A lone glycine sits in a loop at the heart of this binding site, just past a proline and an alanine. The target is a SAF domain-containing protein from an unclassified Streptomyces, and the binder is a helical minibinder of 71 residues. Every structure and binding outcome here is predicted by computation, and none is measured.

Target sequence: MALQLGHRQQVLALARPVVVGQQLSARDLKEVSVPADTGLQILPASSKARVEGRPAAYSLPAGTLLTDALLGTARVPQTGQAEAAVGLKAGQFPPGLQPGNRVTVVVAPPADATSGTAPSPLSWTGVVTGVRKDTTEQTTVVSIQMAQADAQALAAQPAGQISVVIVPEQRGGGR

Starting binder: SEAREQVKYLISFIRDNEPLAKEKMKEKDPKLYEQYERLKKRFEEGGELSEEFIDILLIVMNRIIIILLNN

The two are predicted to dock like this:
Amino acid sequence: MALQLGHRQQVLALARPVVVGQQLSARDLKEVSVPADTGLQILPASSKARVEGRPAAYSLPAGTLLTDALLGTARVPQTGQAEAAVGLKAGQFPPGLQPGNRVTVVVAPPADATSGTAPSPLSWTGVVTGVRKDTTEQTTVVSIQMAQADAQALAAQPAGQISVVIVPEQRGGGR
Amino acid sequence: SEAREQVKYLISFIRDNEPLAKEKMKEKDPKLYEQYERLKKRFEEGGELSEEFIDILLIVMNRIIIILLNN
């Protein structure tokens, strides 16, 4: 057997984009052939069953070669993102809100506005990274990853004027 | 091909983060980012591209993405 320059191995890659917090399913994974000597710790195809059900630690594009560092508890990447937390009551968010949901966070105009033309509400997009119900205060604490400036703006908003809306996934071929 | 489509998705991801990518890669591994730019330029020019070229470009992009994301 000759020395195998360019010897290849089967590894895991993303078949489609995933968002932070999303649990990986079989549909999110594909096996690809890469050179055996990449210098990266790419997960072998044989680990597929171990990877299924694990959350993405970051939002990642299709084609990403998976490593253990890309999986697990949601992390805030150094790509200008931050994590904000909001306390929400029933009616301020849809039931079934979970990590990996893409959302629009909406701030209602002040309640004492008397104009016949209300100002447009402030809104920002983000991805839910955690949902924790606090039964002592009858609130749900929702953690949301969003652009750093948006997270700071959201954190400055009064409690009780914030609502969260789940928005469609932005994957290709969506219907 | 499928590999070429994956290259395009990864290029788009790095491009969407380009200001931070340039700043961070200049500090962390400027030679790797320079290699990426040369490979991307060759890829975007089109024509025949070897399997080895595509493999190298994919690996370089994945290294960059890991560096960009790392806290």

Helix 1 of the binder lays Q6, Y9, L10 and F13 across the target's P61, A62 and G63. On helix 3, E51 and D55 form salt bridges with target R8, N62 hydrogen-bonds to the backbone of target L65, and L69 rests against target Y58 and P77. This design is the first baseline, and a variant replaces the baseline only when predicted to bind better.

If V60A and N70Q are applied to the binder in round 1, predicted binding goes up. Position 60 makes no lasting target contact with either side chain. The longer Q70 grazes target A69 as well as Y58 and Q78, and binder Q6 gains a hydrogen bond to the backbone of target G63. These small changes do not clearly explain the gain. Both mutations enter the baseline.

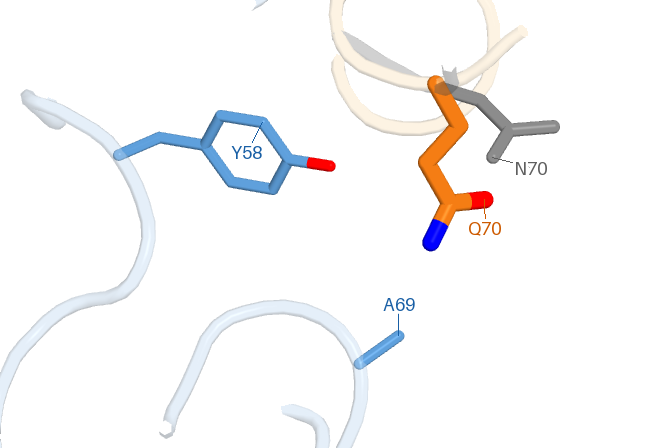
N70Q near target Y58 and A69, with the old side chain gray, the new one orange and target residues blue. Dashes in these pictures mark polar contacts in a single prediction; some don't hold up in repeat predictions, and the text doesn't count them.

Introduced in round 2, E2Q and Y9H are a neutral change for predicted binding. The uncharged Q2 gives up the salt bridge to target K30, while H9 covers target A62 as tyrosine does. That salt bridge appears dispensable, and the baseline stays.

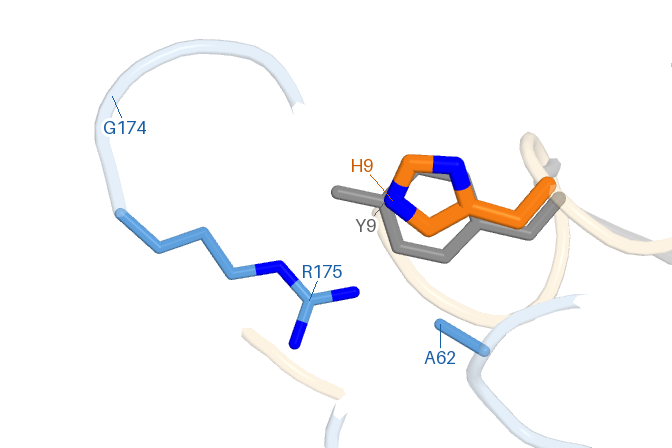
Y9H beside target A62, G174 and R175.

Carrying F13Q, D55E and L68F in round 3, the binder is predicted to bind far worse than the baseline, and cannot be reliably placed on the target. F13Q removes a ring from target P61, D55E lengthens the acid paired with target R8, and L68F adds bulk near target Q78 and T79. Any of them could be responsible.

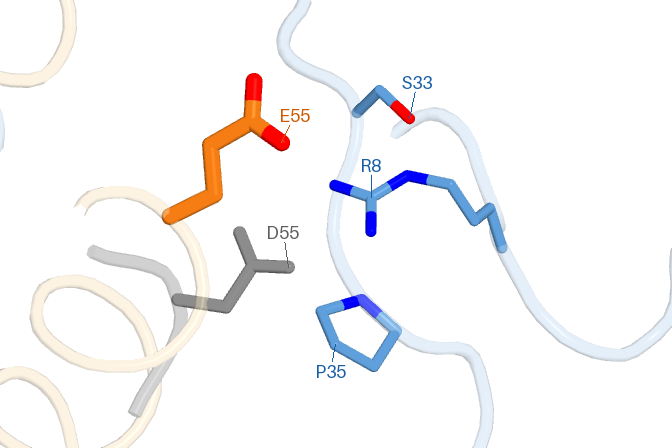
D55E, overlaid on the baseline pose, with target R8, S33 and P35.

When N17H, L20T and N62I are introduced in round 4, predicted binding declines sharply, and no convincing complex forms. In the baseline, binder N17 and L20 lie against target T79. Isoleucine at 62 has no side-chain group to hydrogen-bond with the backbone of target L65, a plausible cost that cannot be separated from the other changes.

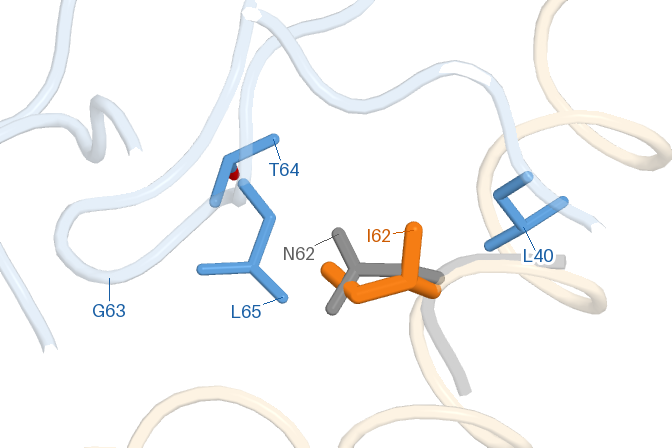
N62I among target L40, G63, T64 and L65.

If Y9W, L10F and D55M are applied in round 5, binding is expected to drop steeply. W9 moves from target A62 to P61, F10 extends to target T64, and binder F13 loses its place on P61, perhaps crowded out by the new rings. M55 cannot form a salt bridge, and binder E51 also lets go of target R8.

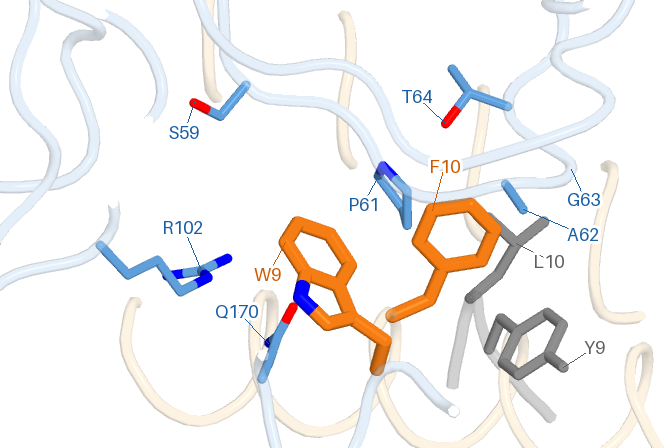
L10F and Y9W over target P61, A62, G63 and T64.

Introduced in round 6, Q6N, D55L and L69Y are a large setback for predicted binding. N6 hydrogen-bonds to target K30 in place of the G63 backbone, and L55 keeps target P35 but loses R8. Y69 gains hydrogen bonds to target Q78 and the S59 backbone, while binder N17 and L20 leave target T79. The new contacts apparently fail to repay the lost ones.

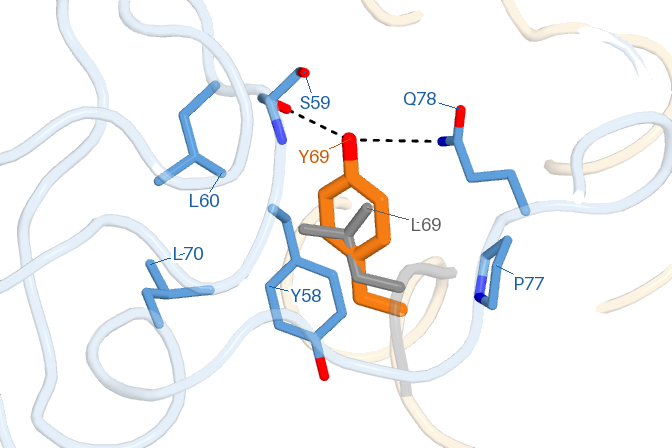
L69Y with target Y58, S59, L60, P77 and Q78.

Carrying E2Q and F13W in round 7, the binder is predicted to bind like the baseline, which is retained. The salt bridge to target K30 again disappears without evident cost. Tryptophan sits on target P61 as phenylalanine does, consistent with the tendency of aromatic faces to stack on proline rings.

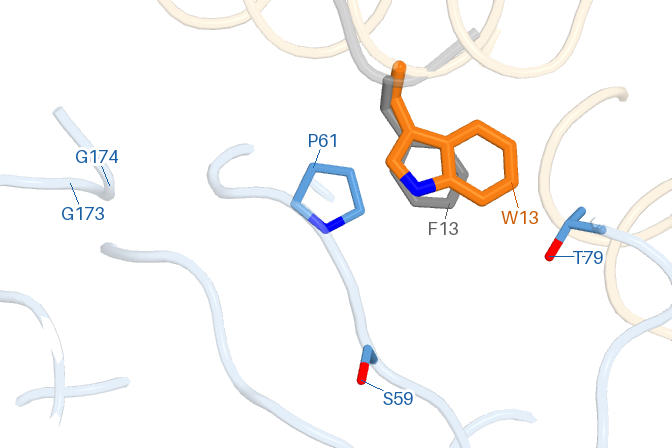
F13W near target S59, P61 and T79.

When Y9F, L10N and F13Y are introduced in round 8, modelled binding falls heavily and the binder's position becomes uncertain. The aromatic swaps only remove or add a hydroxyl, whereas L10N puts a polar amide where leucine covers target P61 and G63. That makes L10N the likeliest cause, though it is not tested alone.

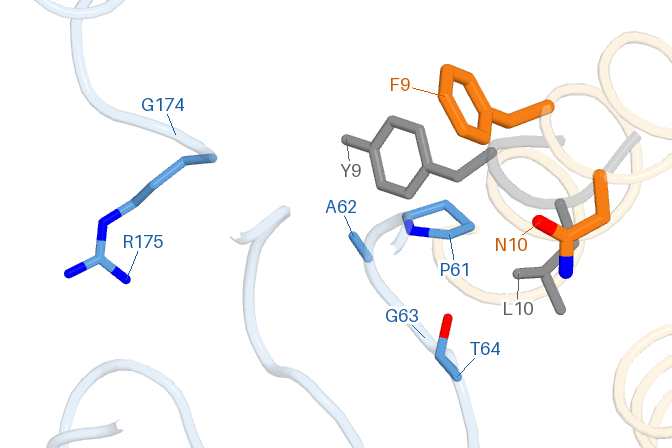
Y9F and L10N beside target P61, A62, G63 and T64.

If L10K, F13D and N62D are applied in round 9, predicted binding goes far down, leaving no dependable arrangement to inspect. Charges replace both hydrophobic side chains on target P61, and another replaces the amide at target L65. Stripping water from charged groups is costly without opposite charges nearby, which may account for the loss.

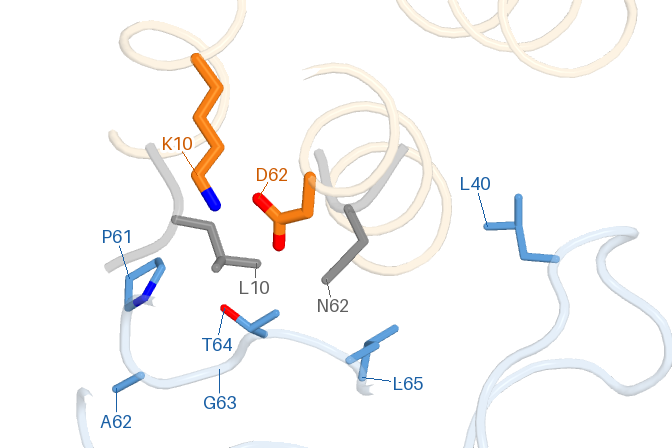
N62D and L10K around target P61, G63, T64 and L65.

Introduced in round 10, K24E and I66M are a major setback for computed binding. E24 loses the lysine's contact with target Q78, and M66 brushes target L70 instead of L40 and T67. The whole binder shifts: its M61 and I65 settle on the glycine loop, while E2 leaves target K30 and Q6 leaves target G63. The local contacts do not explain the movement.

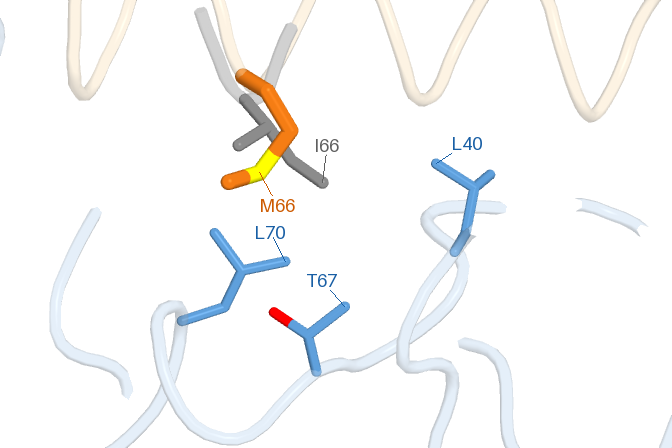
I66M near target L40, T67 and L70.

Carrying L20F and N62D in round 11, the binder is expected to bind much worse than the baseline, and no trustworthy complex emerges. L20F enlarges a side chain beside target Q78 and T79. Aspartate at 62 keeps the shape of asparagine but loses its hydrogen-bond donor and adds a charge, which may suit the backbone around target L65 poorly.

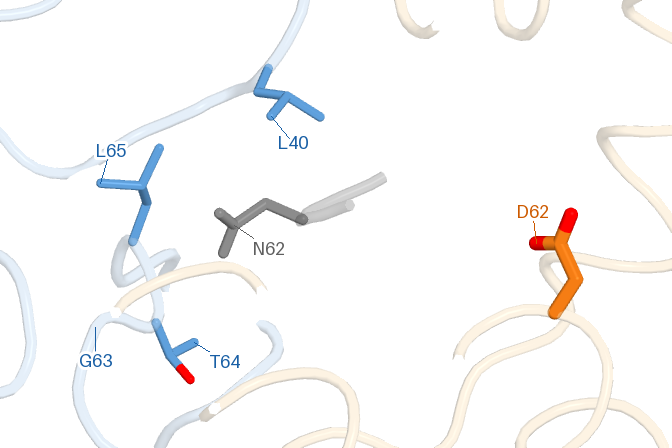
N62D, overlaid on the baseline pose, with target L40, G63, T64 and L65.

When Q6L, D16E and R63K are introduced in round 12, predicted binding improves. L6 gives up the hydrogen bond to target G63 but stays against it and adds hydrophobic contact with target V32. E16 only skims target R175, and K63 keeps the arginine's contacts with target L40 and the T38 backbone. Elsewhere, the backbone of binder L68 gains hydrogen bonding to target T79, while E2 loses target K30 and N17 loses T79. Nonpolar packing at position 6 may help, but the credit belongs to the set, and all three mutations join the baseline.

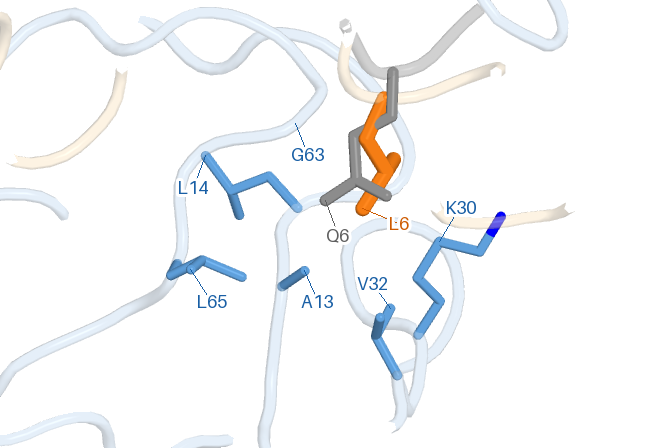
Q6L among target L14, K30, V32, G63 and L65.

If Y9S and L58F are applied to this new baseline in round 13, predicted binding stays flat. S9 hydrogen-bonds to the backbone of target A62, and F58 spreads from target L65 onto V34 and G63. The salt bridge to target K30 returns, but binder L68 loses its hydrogen bonding to target T79. Gains and losses seem to cancel, and neither mutation is kept.

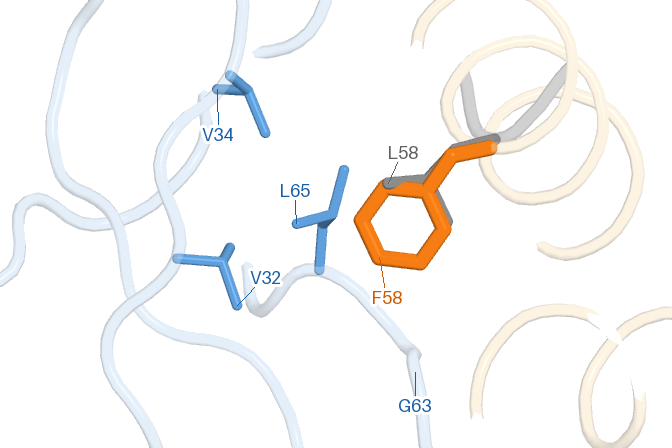
L58F against target V32, V34, G63 and L65.

Introduced in round 14, L6F, I59S and L69N are a severe setback for predicted binding, with no credible placement of the binder. Phenylalanine may be too large for the space beside target V32 and G63. The other mutations put polar groups where hydrophobic side chains meet target T38, Y58 and P77, which could equally loosen helix 3.

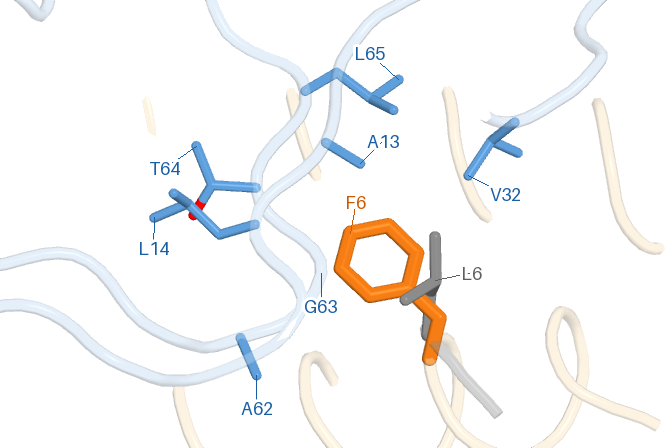
L6F, overlaid on the baseline pose, with target L14, V32, G63 and L65.

Carrying Y9S, L49M and M61A in round 15, the binder is modelled as binding like the baseline, which stands. S9 again bonds to the backbone of target A62, and positions 49 and 61 have no persistent target contact before or after. Binder N17 regains target T79, while L10 slips off target P61 and L58 off target L65. Position 9 appears not to need a ring.

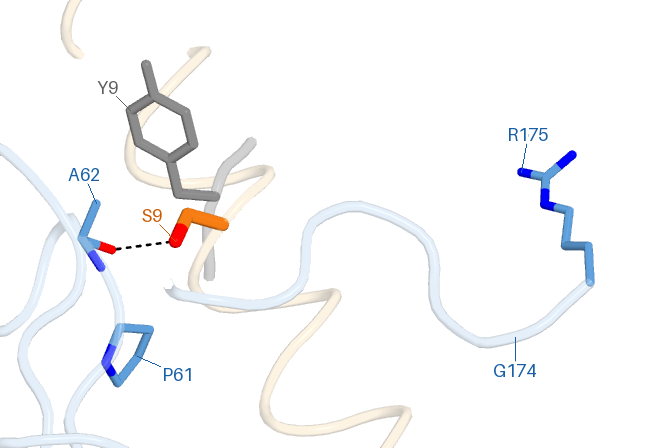
Y9S beside target P61 and A62.

When I56F and N62Y are introduced in round 16, predicted binding declines greatly. F56 loses a faint contact with target L3. Y62 still hydrogen-bonds to the backbone of target L65 but leans on target L40 instead of T64, and binder L68 loses its hydrogen bonding to target T79. The bulkier residue at 62 may unsettle the helix, although I56F could contribute.

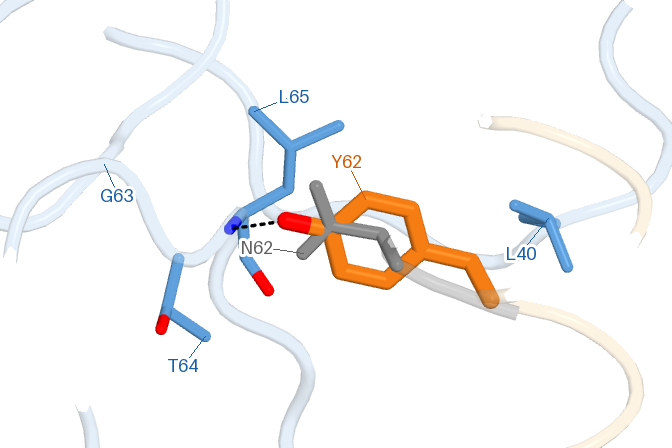
N62Y among target L40, G63, T64 and L65.

If L49M and L58F are applied in round 17, predicted binding stays level, and the baseline is unchanged. M49 stays clear of the target, and F58 again adds target V34 and G63. Binder L10 loses target P61 and E51 loses target R8, possibly offsetting the wider contact.

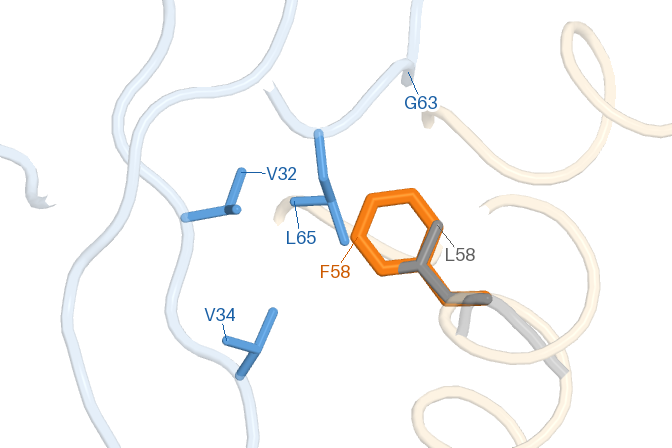
L58F with target V32, V34, G63 and L65.

The best design overall is that of round 12, which carries Q6L, D16E, V60A, R63K and N70Q. Its interface is modelled with confidence, and it is predicted to bind better than the starting binder.

Final binder: SEARELVKYLISFIRENEPLAKEKMKEKDPKLYEQYERLKKRFEEGGELSEEFIDILLIAMNKIIIILLQN

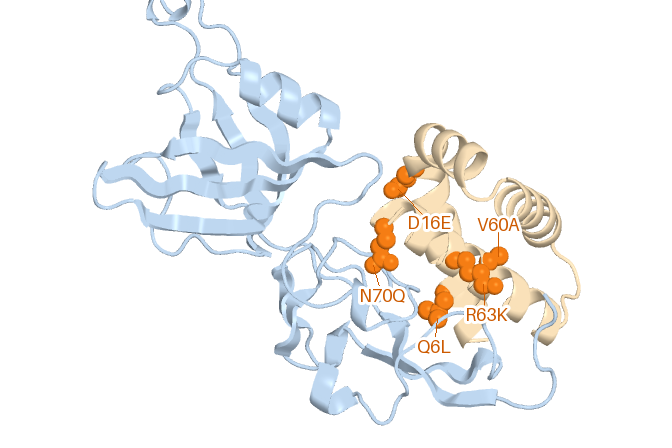
The final complex, with the target pale blue, the binder pale orange and side chains that differ from the start as orange spheres.

The predictions favor a binder that covers the target's P61 to G63 loop and nearby V32 with hydrophobic side chains: leucine at 6 and 10, and phenylalanine or tryptophan at 13. On helix 3 they favor aspartate at 55 facing target R8, a compact neutral asparagine at 62 on the backbone of target L65, lysine or arginine at 63 by target T38, and aliphatic residues at 59 and 69. Binder positions 2, 9 and 58 tolerate the substitutions seen in the neutral rounds.

Because the mutations come in groups, each preference is an inference. The predictions argue against polar or charged replacements for the hydrophobic residues over target P61, against giving up D55, and against charge, branching or bulk at binder position 62.